Designing a minibinder against an Htaa domain

A tyrosine on a short helix marks this site on the target, an Htaa domain-containing protein from Promicromonosporaceae. The binder has 63 residues and faces the site with two helices. All structures are computed, and each mutation's effect is inferred from those predictions rather than measured.

Target sequence: MAHLDWEIKASLLMYVMGAPGGRIVQDDAVGGSGASFHFPLDPERTPEVSADSSTFAFTGSVIFIGHFGSFVGEVADIEVDAPADGGADWTMSIRDRESDVRTVAFRLAGAPERSADGARLTWAQVELTEDGAKLWGGSYPVATPFEPVTIDLA

Starting binder: MSREEREKLFREVVEDARDIGRRLRENAERSGDPRDREIWRRFQVWFRGLLAEFDRFLEEGRQ

Modelled complex:
């Protein structure tokens, strides 16, 4: 079953786990091992995907809570989209589940690296956009690097 | 994980804390809510501890 694997931001995970009152809240749809979160394909938005798909939609929510219960950020209902005409970069958008507003929060630099069998797509350079920085309360500056994103089609 | 990789990650954790702390300070200054001021005060105590842990980590690597 297709899914997206993402550590999000490894140093942030460590910060949250060390902060008094810190915790990570994930819904039941999100799997994972170690520091990597597994977001399952959203069959309603992308019922079928292939290596040639221009849109990959996933479901699941991860919320980062820091010092004494302070909100840091959320990623939910991830969607990865191919560049617009003339563009080189892919985008990754997230949905605010309360407002239903979707924000392009991350830029995925260039074309993905593809595994030999075509079943795995990886973007090594993932950066916070201006809109993403606003969504995450302004703690991180624009272009802050996040961890690589992998879509596994198998 | 190599010691160099652990140092890089630890330094990134400190920078994450510094960035988040800046937001907590700004909240405390703007809101007038005593809960925000207390969160900022307790963060500062914790952050000094984090910096001390990082310094110890760096000292161990020089030996």
């Amino acid at each position: 079953m297709a899914h997206l694997d993402w550590e999000i931001k490894a140093s942030l995970l460590m910060y949250v786990m060390g902060a008094p009152g810190g915790r990570i809240v994930q819904d039941d749809a999100v799997g994972g091992s170690g520091a990597s979160f597994h977001f399952p394909l959203d069959p309603e938005r992308t019922p079928e995907v292939s290596a040639d798909s221009s849109t990959f939609a996933f479901t699941g929510s991860v919320i980062f809570i820091g010092h004494f219960g302070s909100f840091v950020g959320e990623v939910a209902d991830i969607e990865v989209d191919a560049p617009a005409d003339g563009g080189a970069d892919w985008t990754m958008s997230i949905r605010d589940r309360e407002s239903d507003v979707r924000t392009v929060a991350f830029r995925l630099a260039g074309a993905p690296e593809r595994s030999a069998d075509g079943a795995r797509l990886t973007w090594a350079q993932v950066e916070l956009t201006e809109d993403g920085a606003k969504l995450w309360g302004g703690s991180y500056p624009v272009a802050t690097p996040f961890e690589p994103v992998t879509i596994d089609l198998a | 994980m190599s010691r160099e990789e652990r140092e890089k990650l630890f330094r990134e954790v400190v920078e994450d804390a510094r960035d988040i702390g800046r937001r907590l300070r700004e909240n405390a200054e703007r809101s007038g809510d005593p809960r925000d001021r207390e969160i900022w005060r307790r963060f500062q105590v914790w952050f000094r501890g984090l910096l001390a842990e990082f310094d110890r980590f760096l000292e161990e690597g020089r030996q």

Each mutant is made from, and compared with, the reference: the best design so far, initially the starting binder. Mutations always refer to the binder.

Assume V13M/W46H is introduced. Is binding predicted to drop? Result: Yes, sharply. In the reference, Val13 on the first helix touches target Ser11, Met14 and Tyr15. Trp46 on the second lies against target Tyr15, Gly18, Ala19, Pro20 and His67 and hydrogen-bonds to the Gly18 backbone. The mutant cannot be placed reliably, perhaps because histidine covers less surface than tryptophan.

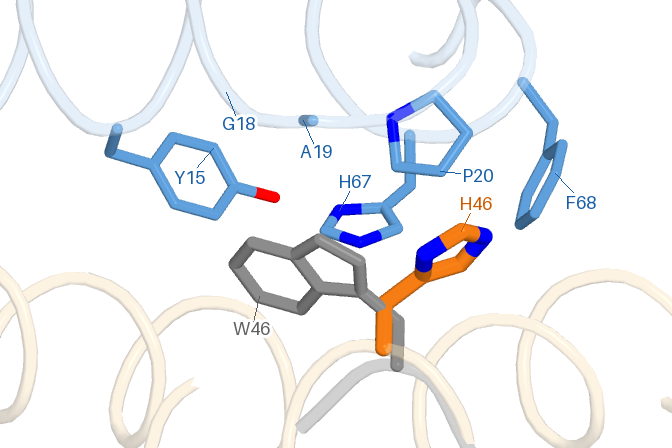
W46H laid onto the reference pose near target Tyr15, Pro20 and His67, with the old side chain gray, the new one orange and target residues blue. These views use one predicted model apiece and draw its polar contacts as dashes; the text counts only contacts that most of the models share.

Is I20W/R42V predicted to bind more strongly or more weakly than the reference? Result: Far more weakly. First-helix Ile20 normally rests on target Tyr15 and Val72, and second-helix Arg42 on target Phe68. No trustworthy complex emerges. Tryptophan may fit poorly in isoleucine's place, though shortening Arg42 could also matter.

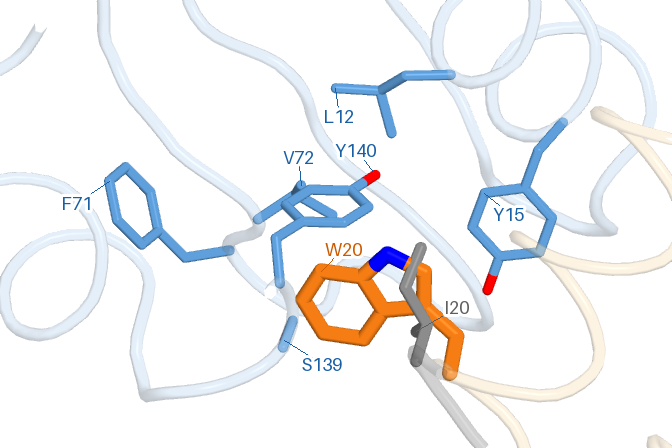
I20W beside target Tyr15, Val72 and Tyr140.

Is the I39N/F43H version predicted to be a better binder? Result: No, a poorer one. On the second helix, Asn39 keeps isoleucine's contact with target Phe68 and adds a hydrogen bond to target His67. His43 touches His67, as phenylalanine did, and also target Tyr15. These added contacts do not explain the decline.

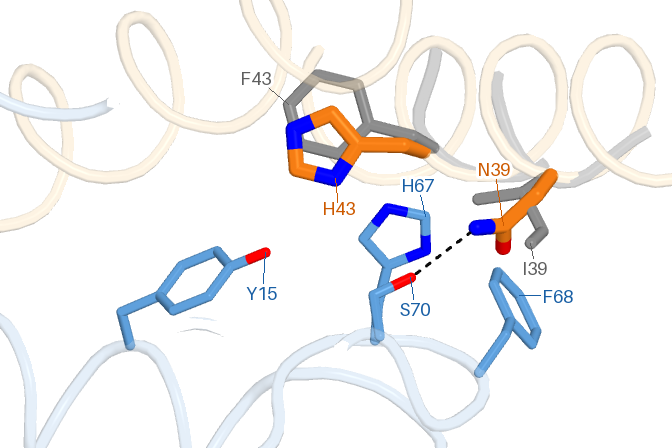
F43H and I39N with target Tyr15, His67 and Phe68.

Suppose we make E12T/D16N. Does predicted binding fall? Result: Yes, steeply. On the first helix, Glu12 only grazes target Ser11, but Asp16 forms a salt bridge with target Lys9, hydrogen-bonds to Ser11 and the Leu12 backbone, and touches Tyr140. The mutant's position is uncertain. Asparagine keeps aspartate's shape without its charge, so losing the salt bridge is a plausible cause.

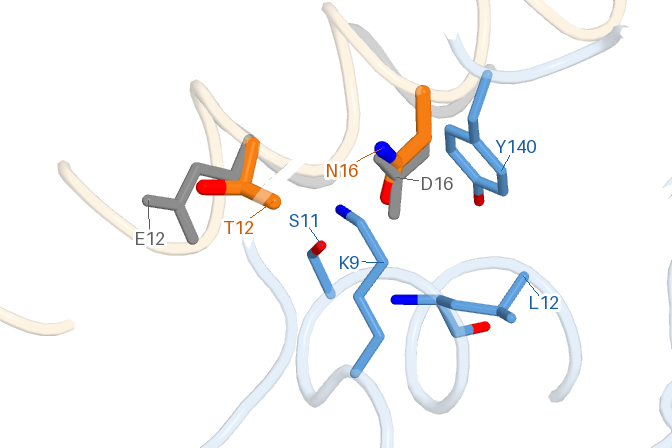
D16N and E12T laid onto the reference pose by target Lys9, Ser11 and Leu12.

Is D16Q/A17W a stronger or weaker binder in the prediction? Result: Much weaker, with no dependable pose. Glutamine removes the charge facing target Lys9 and lengthens the side chain. Tryptophan adds considerable bulk where the small Ala17 sits against target Tyr15. Either could upset the fit.

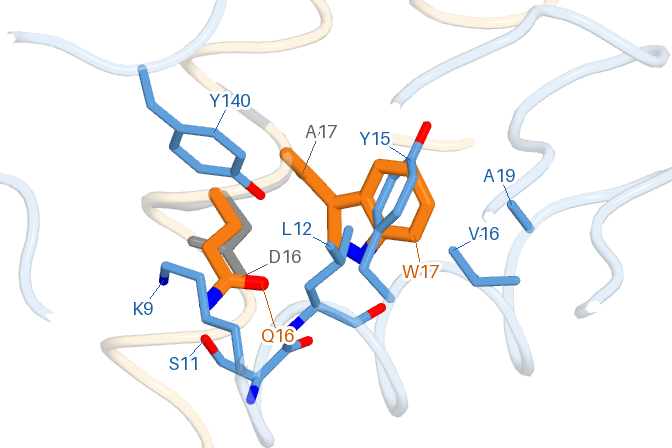
D16Q and A17W laid onto the reference pose near target Lys9, Ser11 and Tyr15.

Should we expect D19L/R23N to bind better than the reference? Result: Yes, far better. Both first-helix positions previously just brushed the target around its Gly137 to Pro141 loop. Leu19 now lies against target Tyr140, and Asn23 hydrogen-bonds to target Ser139 and the Gly137 backbone. A short amide seems to suit this loop, although the mutations are not tested separately. This mutant becomes the reference, and both mutations carry forward.

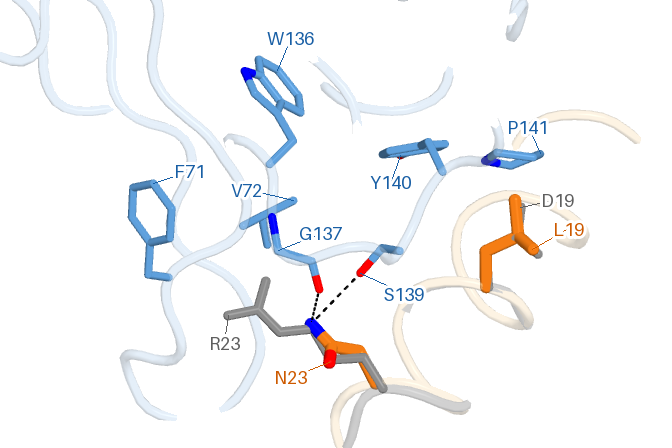
R23N and D19L beside target Gly137, Ser139 and Tyr140.

Assume D16E/I20F is introduced. Is binding predicted to drop? Result: Yes, greatly, and the binder has no settled placement. Glutamate keeps the charge, but its extra carbon may misalign the bonds to target Ser11 and Leu12. Phenylalanine also puts a rigid ring against target Tyr15 and Val72, so the cause is ambiguous.

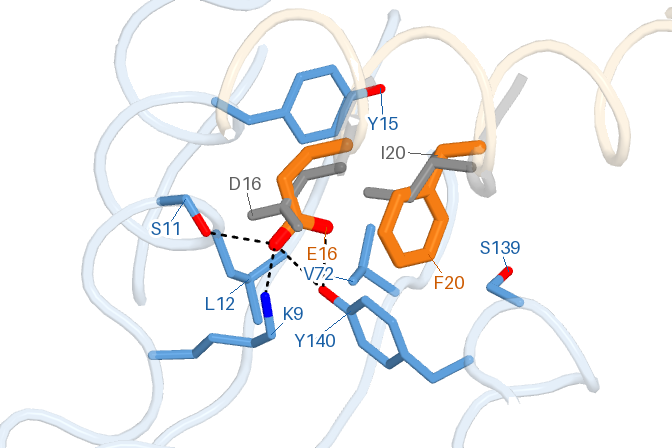
D16E and I20F with target Lys9, Ser11, Tyr15 and Val72.

Is D16Q/L24I predicted to be stronger or weaker than the reference? Result: Far weaker, without a credible pose. First-helix Leu24 hardly reaches target His67 and Ser70, and isoleucine is a conservative replacement. Suspicion therefore falls mainly on losing Asp16 and its polar network.

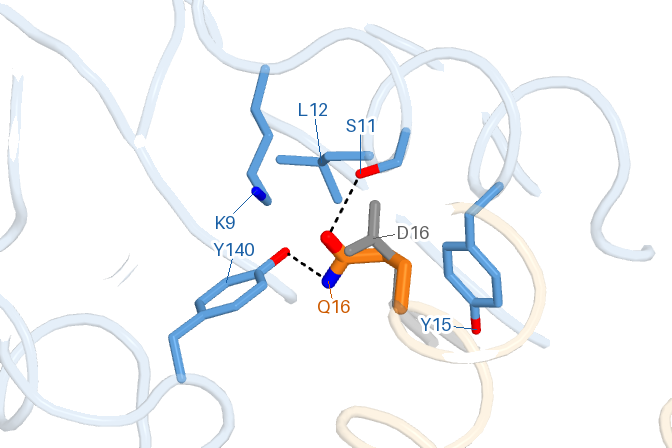
D16Q near target Lys9, Ser11 and Leu12.

Does D16N/L24F make a better binder in the model? Result: No, a much poorer one that cannot be positioned with confidence. Phenylalanine enlarges a peripheral side chain, while asparagine gives up the charge paired with target Lys9. D16N has now fared badly with different partners, which points toward position 16.

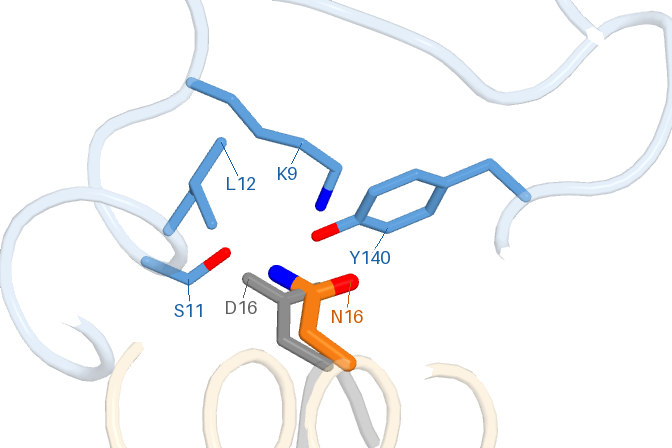
D16N laid onto the reference pose by target Lys9, Ser11 and Tyr140.

Suppose we introduce L19I/W46A. Is binding expected to weaken? Result: Yes, severely, leaving no reliable complex. Isoleucine keeps a nonpolar group near target Tyr140, but alanine removes the broad ring covering target Tyr15, Ala19, Pro20 and His67. That is the likelier cost, in keeping with the W46H mutant.

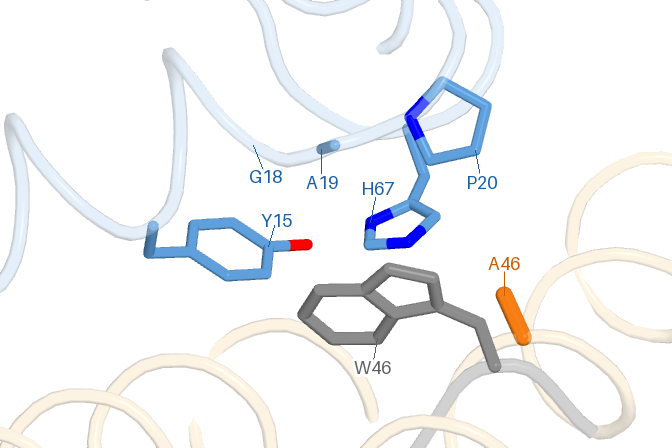
W46A facing target Tyr15, Ala19, Pro20 and His67.

Is L19Q/F43L a stronger or weaker predicted binder? Result: Much weaker, and its pose is unresolved. Glutamine replaces the leucine on target Tyr140 with a polar side chain, and position 43 loses the ring that meets target His67. That ring contact may matter, but the two effects cannot be separated.

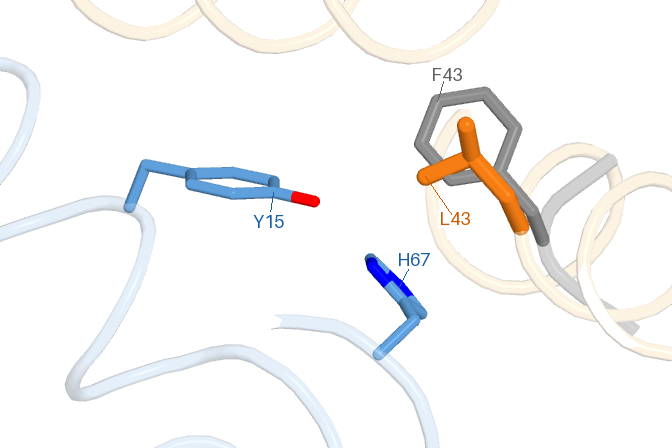
F43L beside target Tyr15 and His67.

Is the L9K/I20M version expected to improve on the reference? Result: No, it is far poorer, with no convincing placement. First-helix Leu9 normally covers target Ala10, Ser11 and Met14. Lysine brings charge to this largely nonpolar patch, while flexible methionine may match target Tyr15 and Val72 less closely than isoleucine.

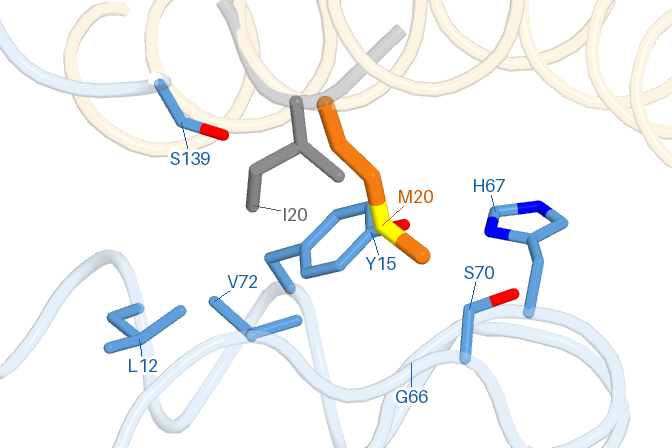
I20M laid onto the reference pose near target Tyr15 and Val72.

Assume A17G/L19P is introduced. Is binding predicted to drop? Result: Yes, heavily, and the model settles on no firm pose. Glycine removes the methyl group against target Tyr15, and proline replaces the leucine on target Tyr140. Both residues tend to destabilize helices, so the first helix itself may suffer.

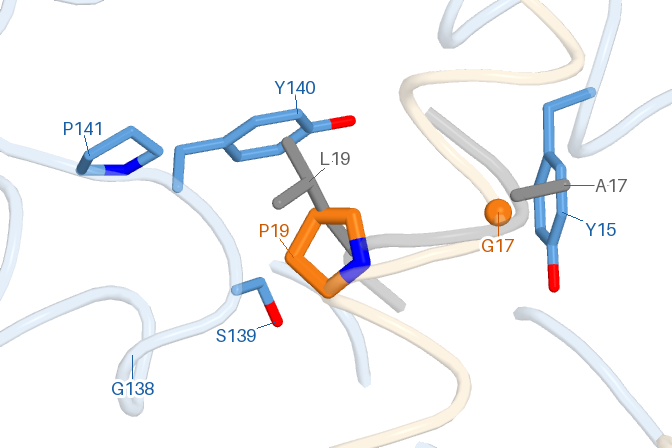
L19P and A17G with target Tyr15 and Tyr140.

Is E12D/L19D predicted to be stronger or weaker than the reference? Result: Neither; it is about on par, and the reference stays. Asp12 skims target Ser11 as glutamate did, and Asp19 retains the contact with target Tyr140. Binder Arg22 gains hydrogen bonds to the backbone of target Gly138 and Ser139, and binder Asn23 settles against Ser139. Since position 19 can revert without an evident penalty, Asn23 probably supplied much of the earlier gain.

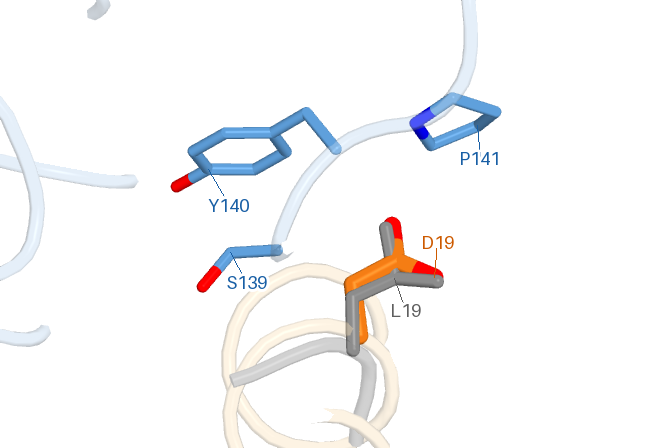
L19D beside target Ser139, Tyr140 and Pro141.

Would L9V/D16Q be a better binder, according to the prediction? Result: No, a much poorer one, lacking a reliable pose. Valine offers less reach toward target Ala10 and Met14, and glutamine again removes the salt bridge to target Lys9. The recurring losses implicate Asp16, although it is never changed alone.

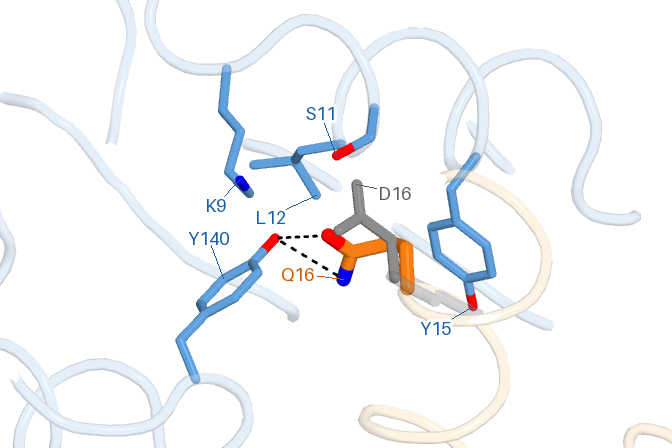
D16Q with target Lys9, Ser11 and Tyr140.

Suppose we make V13H/I20W. Does predicted binding fall? Result: Yes, by a wide margin. His13 keeps target Met14 and Tyr15 but loses Ser11. Trp20 retains target Tyr15 and Val72, reaches Trp136, Ser139 and Tyr140, and hydrogen-bonds to Tyr140. A wider footprint need not mean a better fit: the large ring may strain the interface, or polar histidine may suit position 13 poorly.

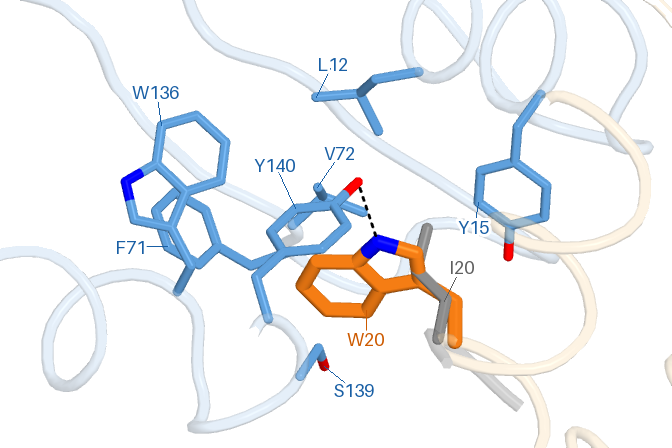
I20W among target Tyr15, Val72, Trp136 and Tyr140.

Is I20A/R42A expected to bind more strongly or more weakly? Result: More weakly. Ala20 still touches target Tyr15 but no longer Val72, while Ala42 keeps contact with target Phe68. Elsewhere, binder Asp16 gains a hydrogen bond to target Tyr140 and contact with Leu12, and binder Leu19 reaches target Ser139. These apparently do not offset the trimmed side chains.

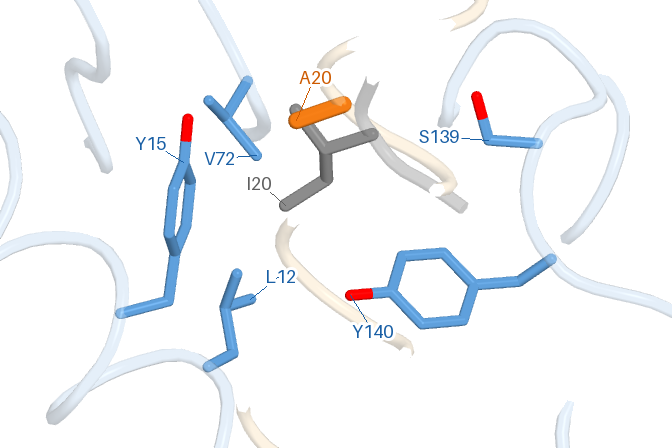
I20A near target Tyr15 and Val72.

Is the V13M/F43H version predicted to be a better binder? Result: Yes, it is better and becomes the reference. Met13 keeps valine's contacts with target Ser11, Met14 and Tyr15. His43 stays against target His67 and adds a hydrogen bond to Tyr15, a plausible benefit of a polar ring. Binder Asp16 also bonds to target Tyr140, and binder Asn23 rests against target Ser139. Both mutations appeared earlier in weaker mutants, so their partners or the surrounding sequence seem to matter, and neither can take sole credit.

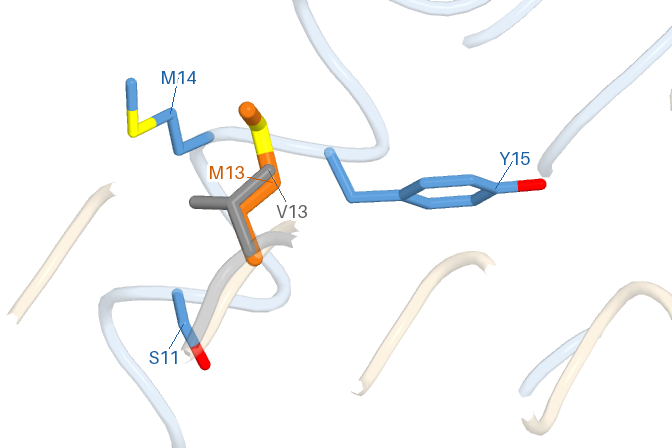
V13M beside target Ser11, Met14 and Tyr15.

The best design overall carries V13M/D19L/R23N/F43H. It is predicted to bind far better than the starting binder, with a confidently modelled interface.

Final binder: MSREEREKLFREMVEDARLIGRNLRENAERSGDPRDREIWRRHQVWFRGLLAEFDRFLEEGRQ

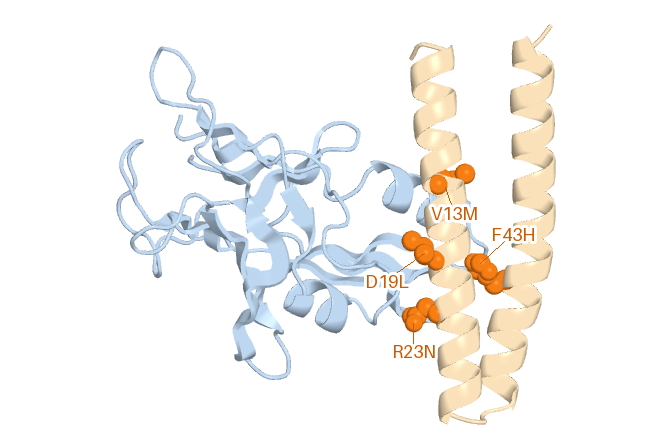
The final complex, with the target pale blue, the binder pale orange and side chains that differ from the start as orange spheres.

The predictions favor surrounding target Tyr15 with well-fitted side chains: methionine at binder position 13, alanine at 17, isoleucine at 20, a hydrogen-bonding histidine at 43 and a broad tryptophan at 46. They also favor aspartate at 16 for target Lys9, Ser11 and the Leu12 backbone, leucine at 9 against target Met14, and asparagine at 23 for the target loop at Gly137 and Ser139. Arg42 remains against target Phe68, and position 19 accepts leucine or aspartate.

With the caution that all mutations were tested in pairs, the predictions argue against changing the charge or length of Asp16, shrinking Trp46, replacing Ile20 with either bulkier or smaller residues, and putting glycine or proline into the first helix.